# A minibinder against a MobF family relaxase

The target is a MobF family relaxase from Alloscardovia omnicolens, possibly a single domain of it.

Target: MSMTIKIIHAGFAKYLEDSVSDAMREQAHTRGASGYYTHEGNPPGVWLGSGLGMIHKQEGDIIGKDELYTFLEKMEDPVTHEKLAPHITMSLGDPRKPNSRSTVTGFDATFAAPKSFSILWILAKEEERTQLDQVWQTALKEAIAEFEKEAAVGRIGHGGTGRVKLTGFTIAAYDHYTNRAGEPHYHTHAVISNLAQREDGRIVA

Starting binder, 75 residues: SLSEEAKFALKIFKGALENGLSPSMIIKIFDYMDKYEGDEELMDKVLDILSNPDPDNFREKLEEAFDDYDEKNFD

Here is the predicted structure of the unmutated complex.
């Protein structure tokens, strides 16, 4: 298992949600996120992380069609539609300035399965794919939990100013099975919000 | 059709599941399969451990086999 991290930009929520097939979304609503028995395109996202209290979600909750955009692009709670960090919105750029920069909305931590695992998944029957999925999801959650633990005890961001303990990450996880060339590449986009909740309840960037 | 490499990988996966290996250990086996390009000697040792499990110690035996193999092949 390997991980890479990239800064995401405006439009990434649309990219991920456009990749979700209607068939897989329907299966997720009927059966939940675990144990897909058919794989006709990419599944919907799943909420993960110990910071989900910030948005009134629980681990394993299916990400609704517009929820990622609402959370990452609008910076709103996808359940209540209230602004999560109103003071941050005033720093996002000045619409009166034609060259104002877009605010970084979060990070894409991509966790990739071994190539041999990815090849097996592509060639396997659907029952075996379900078993491979369950193995991957359990290993992934353990890797994410370890990553959160390291980040929660270390400093996040520049200089460590305002060094308060964070409750953990708010993560939108999207599973993909191929790269853009259509080659076997089982990976999960763990989209980590740039917003986090402090132990005192205040939401910061 | 399934290639011989895919049949071998499936056998390893099913064997690991049947012996109750943790998901993280299963992924690690596949990481080693990639690292050594499915080296038959290493994978035969893995299959032998899985076929004749010592339930108290087979995870430790797998970790030792991987560590020993890494030491031999890091140079």
């Amino acid at each position: 298992m390997s991980m890479t991290i990239k800064i995401i930009h405006a439009g990434f929520a649309k990219y991920l949600e456009d990749s979700v097939s209607d068939a897989m979304r329907e299966q997720a609503h009927t059966r939940g996120a675990s144990g897909y028995y058919t794989h006709e395109g990419n599944p919907p996202g799943v909420w993960l992380g110990s910071g989900l209290g910030m948005i009134h979600k629980q681990e394993g909750d299916i990400i609704g069609k517009d929820e990622l955009y609402t959370f990452l692009e609008k910076m709103e709670d996808p359940v209540t539609h209230e602004k999560l960090a109103p003071h941050i919105t005033m720093s996002l750029g000045d619409p009166r300035k034609p060259n104002s920069r877009s605010t970084v909305t979060g990070f894409d931590a991509t966790f990739a399965a071994p190539k041999s695992f990815s090849i097996l998944w592509i060639l396997a029957k659907e029952e075996e794919r379900t078993q491979l999925d369950q193995v991957w999801q359990t290993a992934l959650k353990e890797a994410i939990a370890e990553f959160e633990k390291e980040a929660a005890v270390g400093r996040i961001g520049h200089g460590g100013t305002g060094r308060v303990k964070l409750t953990g990450f708010t993560i939108a996880a999207y599973d993909h099975y191929t790269n853009r060339a259509g080659e076997p590449h089982y990976h999960t986009h763990a989209v980590i919000s740039n917003l986090a909740q402090r132990e005192d309840g205040r939401i910061v960037a | 059709s399934l290639s011989e490499e895919a049949k071998f990988a499936l056998k390893i996966f099913k064997g690991a599941l049947e012996n109750g290996l943790s998901p993280s250990m299963i992924i690690k086996i596949f990481d080693y399969m990639d690292k050594y390009e499915g080296d038959e000697e290493l994978m035969d040792k893995v299959l032998d451990i899985l076929s004749n499990p010592d339930p108290d110690n087979f995870r430790e035996k797998l970790e030792e086999a991987f560590d020993d193999y890494d030491e031999k092949n890091f140079d």

The site is mostly helical and comprises the target's M1 and residues from P114 to E142. The binder's helix 1 lies against L120, L123 and E128 to V135, while helix 2 runs from E142 and V135 toward P114 and S116. Below, M1 and residues numbered above 100 belong to the target, and all others to the binder.

All structures and outcomes here are model predictions, not experimental measurements. Each design is compared with the reference, the best design up to that point.

## The two glutamates, E142 and E128

The first design makes the replacement S24K in helix 2, where the serine hydrogen-bonds to the target's E142. It is predicted to be harmless, with no real gain, so the reference stays. The lysine only grazes A139 and E142, which suggests that the hydrogen bond is dispensable and that an opposite charge nearby does not guarantee a salt bridge.

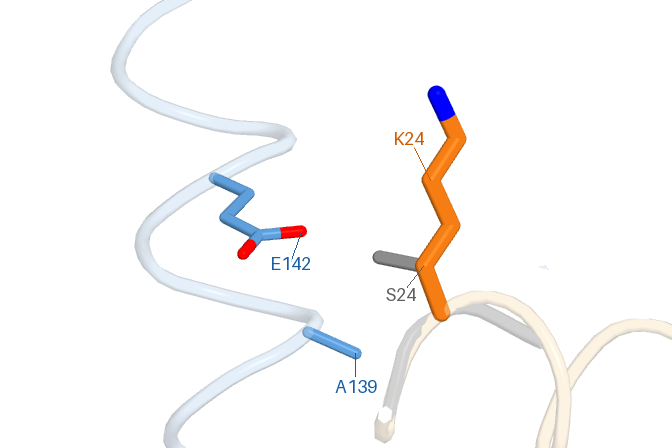
S24K beside the target's A139 and E142, with the old side chain gray, the new one orange and target residues blue. Throughout, dashed lines are the polar contacts of just the one model drawn; the text follows the consensus of the predictions, so the two can differ.

L10R replaces a helix 1 leucine that rests on L120 and E128. This is expected to help, and the design becomes the reference. Arginine keeps both contacts and adds a salt bridge to E128. It probably suits this mixed surface because its hydrocarbon stem can cover the leucine while its charged tip meets the glutamate.

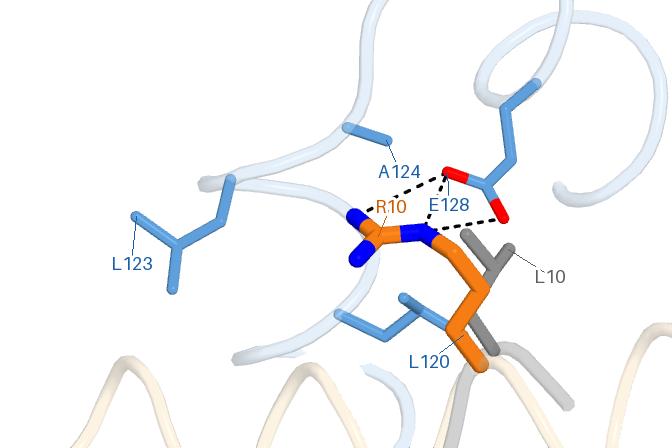
L10R with the target's L120, L123, A124 and E128.

## Helix 1 and the surface around Q131

F13D changes the ring that lies across L120, Q131, L132 and V135. The replacement is predicted to be very harmful and is dropped. The model finds no reliable placement for the binder. The likely cause is that a short, charged side chain leaves this largely nonpolar patch uncovered and is costly to bury.

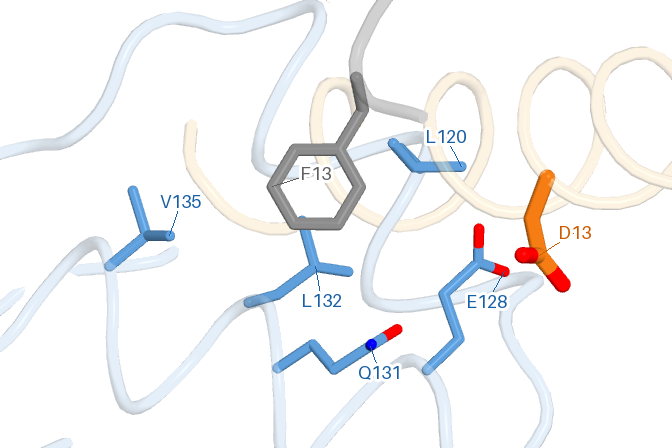
F13D overlaid on the earlier pose, with the target's L120, E128, Q131, L132 and V135.

In K14Q + G38M, the lysine starts with a hydrogen bond to Q131, and the loop glycine has no lasting target contact. The pair is expected to help and gives the new reference. Q14 hydrogen-bonds to both E128 and Q131, and M38 brushes S116. Elsewhere, F13 reaches E128 and I27 reaches W136. The extra hydrogen bond may contribute, but neither replacement can be credited alone.

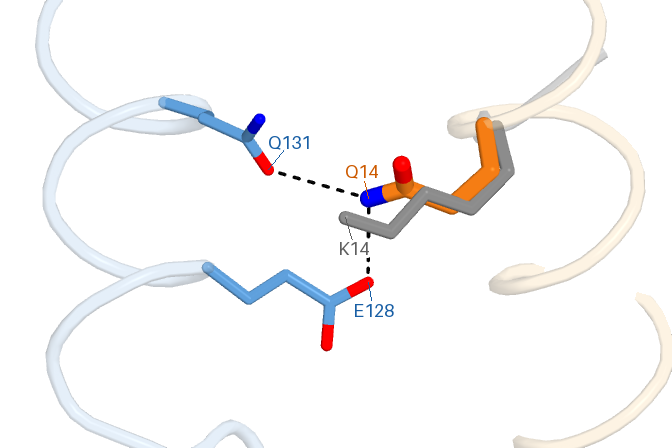
K14Q with the target's E128 and Q131.

F13Y + M33L adds a hydroxyl to the ring on the L120 patch and replaces a methionine that only skims S116. The prediction is that this is harmful, so neither is kept. Y13 still covers L120, L132 and V135 and hydrogen-bonds to Q131, while Q14 loses its own bond to Q131 and L33 makes no stable contact. The hydroxyl may merely take over a neighbor's partner, though M33L could share the blame.

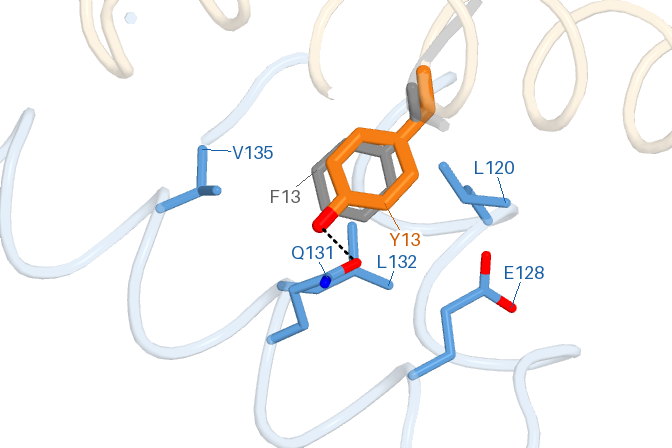
F13Y among the target's L120, E128, Q131, L132 and V135.

## Both helices and the surface from P114 to V135

L2F + R10F + I27Q alters a leucine touching I119, the arginine paired with E128, and an isoleucine nestled among M1, P114, F117, V135 and W136. The combination is expected to hurt badly and is discarded. No trustworthy complex emerges. Losing the salt bridge and putting an amide into a nonpolar hollow are both plausible causes.

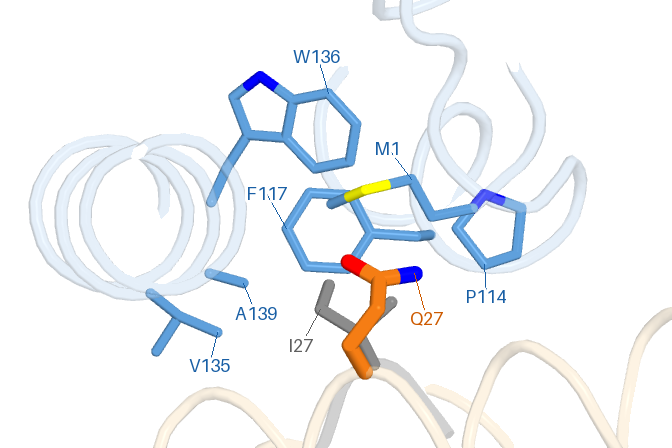
I27Q overlaid on the earlier pose, with the target's M1, P114, F117, V135, W136 and A139.

Next is Q14D + F30E + D34S. In the reference, Q14 bonds to E128 and Q131, and F30 lies on P114, S116, F117 and L120. D34 touches P114 and K115 and hydrogen-bonds to S116 and the backbone of K115 and S116. The design is predicted to be very harmful and is set aside. D14 loses contact with the target, and S34 keeps the hydrogen bonds but not the packing. E30 bonds to S116 but leaves F117 and L120, so lost nonpolar cover probably contributes.

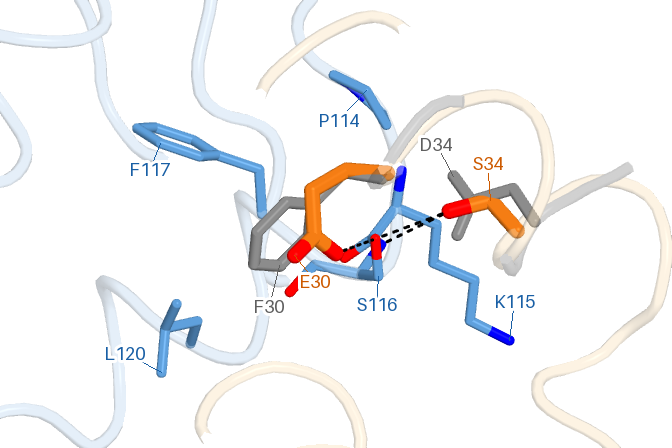
F30E + D34S with the target's P114, K115, S116, F117 and L120.

Q14K + F30H restores the original lysine in place of the glutamine bonded to E128 and Q131, and swaps the ring over F117 and L120 for a smaller, polar one. This is expected to hurt greatly, and the reference stands. K14 touches E128 and bonds to Q131. H30 keeps P114 and F117 and bonds to S116, but misses L120. Since earlier references carry K14, histidine is the stronger suspect.

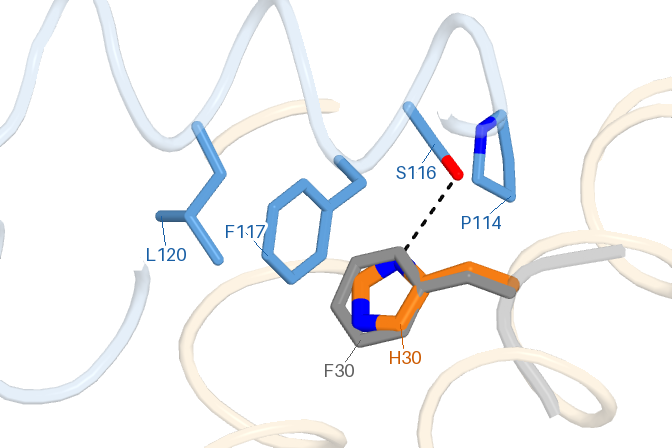
F30H with the target's P114, S116, F117 and L120.

R10P + F13L + S24I replaces the arginine on L120 and E128, the ring on the L120 patch, and a serine now only lightly touching A139 and E142. Together they are predicted to be very harmful and are not retained. P10 loses the salt bridge, L13 reaches only L120 and L132, and I24 rests on A139. Proline tends to disrupt helices, and leucine may be too small to span the patch.

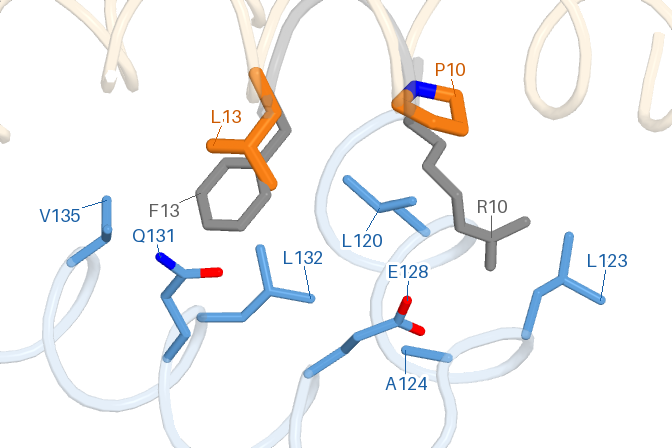
F13L + R10P with the target's L120, L123, A124, E128, Q131, L132 and V135.

## Helix 1 along L120, L123 and E128

In S3Y + A9G + F58V, only the alanine has a steady target contact beforehand, with L120. F58 lies in helix 4. The set is predicted to be helpful and becomes the reference. Y3 grazes L123, G9 grazes L120, and V58 stays off the target. E5 now meets I119, A6 meets L123 and S24 regains its bond to E142, while Q14 loses both hydrogen bonds. Helix 1 may settle differently, but the contacts do not clearly explain the gain.

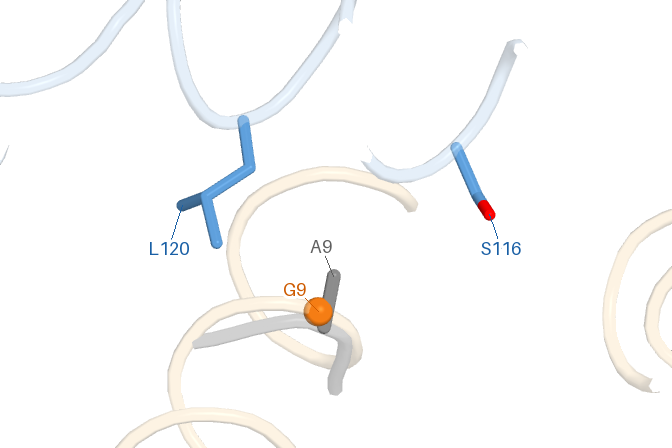
A9G with the target's S116 and L120.

Q14R replaces a glutamine that now just brushes E128 and Q131. It is predicted to be harmless but no better, and Q14 stays. The arginine forms a salt bridge with E128 and a hydrogen bond to Q131. These may add little because they are exposed to water and R10 already pairs with E128.

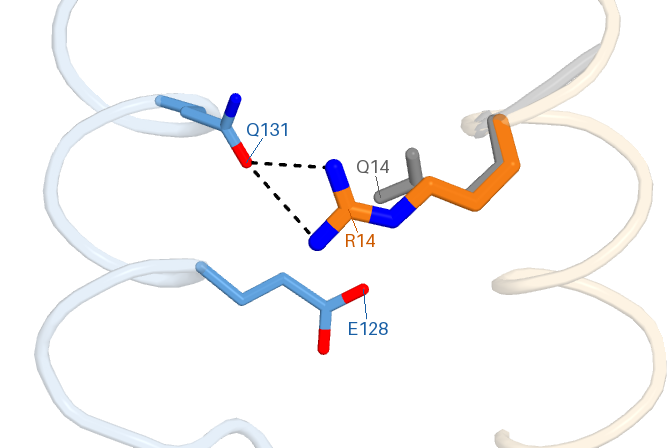
Q14R with the target's E128 and Q131.

## Helix 2 between S116 and E142

S24E + I27Y + F30I changes the serine bonded to E142, the isoleucine on M1, P114, F117 and V135, and the ring on P114, S116, F117 and L120. A large harmful effect is predicted, and the design is dropped. E24 moves to T138. Y27 bonds to the M1 backbone and reaches W136 and A139 but loses F117, while I30 loses P114 and the backbone bond to S116. F13 also slips off V135, suggesting that the new shapes disturb the fit of both helices.

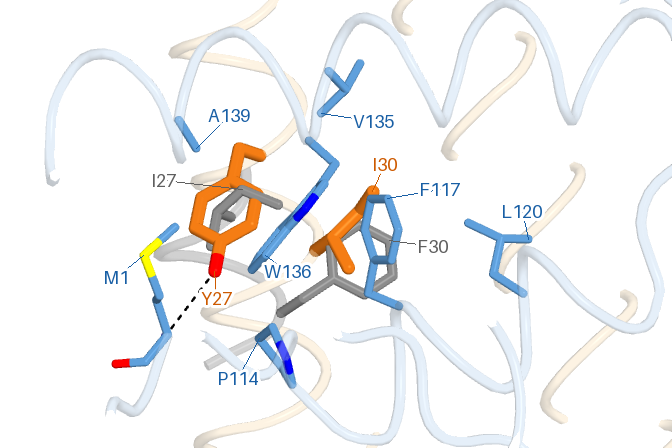
I27Y + F30I with the target's M1, P114, F117, L120, V135, W136 and A139.

I27N changes only the isoleucine among M1, P114, F117 and V135. It is expected to hurt severely, so I27 remains. Asparagine makes just glancing contact with P114, V135, W136 and A139. This single replacement is the clearest evidence that the hollow favors a nonpolar side chain that fills it.

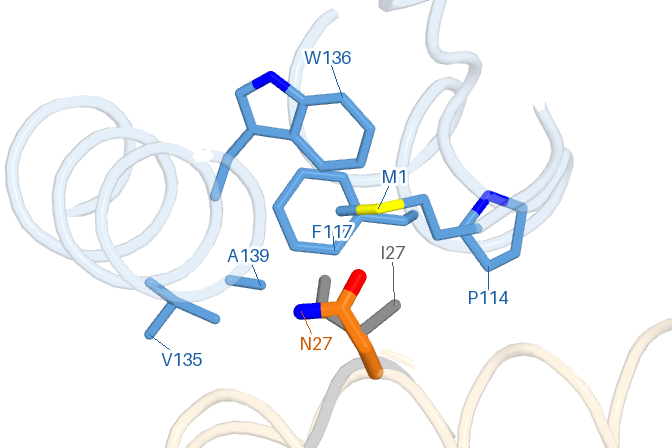
I27N with the target's M1, P114, F117, V135, W136 and A139.

P23W + S24Y + D31I replaces a proline on V135 and T138, the serine bonded to E142, and an aspartate that touches P114 and bonds to the M1 backbone. This is predicted to be very harmful and is not kept. W23 lies on T138, A139 and E142 instead of V135, Y24 has no lasting contact, and I31 loses the hydrogen bond. I27 also leaves P114, so the added bulk may displace helix 2.

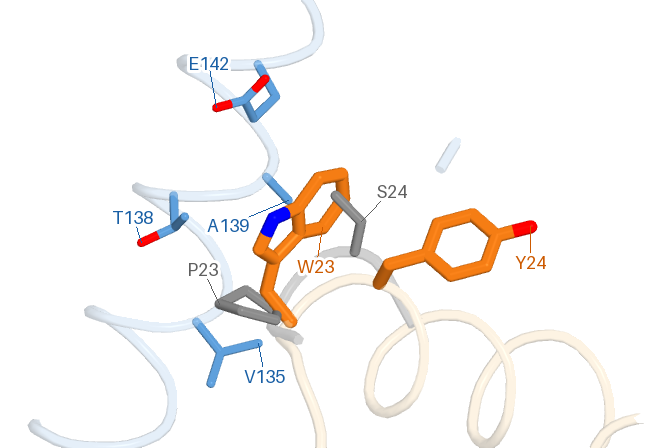
P23W + S24Y with the target's V135, T138, A139 and E142.

A6M + F13K + F30Q replaces an alanine against L123 and both phenylalanines that flank L120. The design is expected to hurt a great deal, and the reference is unchanged. The model cannot place the binder with confidence. Making both rings polar probably removes much of the nonpolar interface, although the part played by M6 is unknown.

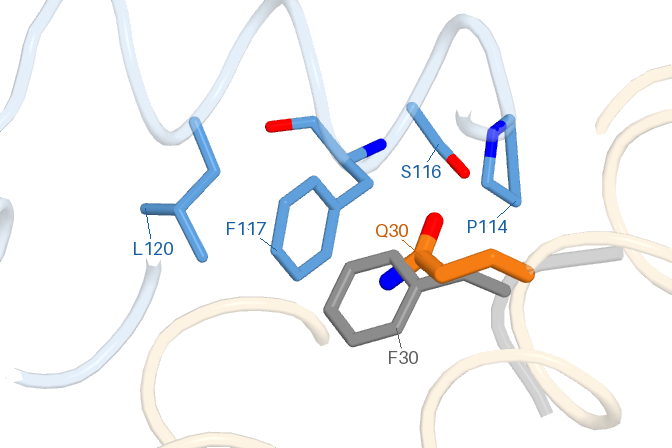
F30Q overlaid on the earlier pose, with the target's P114, S116, F117 and L120.

## What the target wants from a binder

The best design carries S3Y + A9G + L10R + K14Q + G38M + F58V. It is predicted to be far better than the start, with a confidently modelled interface.

Final binder: SLYEEAKFGRKIFQGALENGLSPSMIIKIFDYMDKYEMDEELMDKVLDILSNPDPDNVREKLEEAFDDYDEKNFD

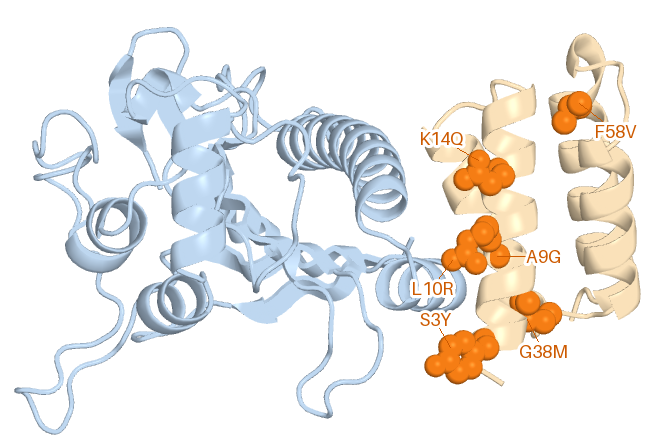
The final complex, with the target pale blue, the binder pale orange and side chains that differ from the start as orange spheres.

The predictions favor a nonpolar center made of three binder residues: F13 over L120, L132 and V135, I27 among M1, P114, F117 and V135, and F30 over P114, F117 and L120. Every design that alters one of them fares worse. Only F13D and I27N are tested alone, so the case for F30 rests on combinations.

At the rim, the predictions favor arginine at position 10, covering L120 and pairing with E128. The best design also keeps P23 against V135, D31 bonded to the M1 backbone, and D34 bonded to K115 and S116, though none is tested separately. Position 14 accepts glutamine or arginine, and position 24 serine or lysine.

The predictions argue against polar or charged side chains in the center and, less firmly, against proline within helix 1 or bulky rings at positions 23 and 24. New hydrogen bonds do not appear to make up for lost nonpolar packing.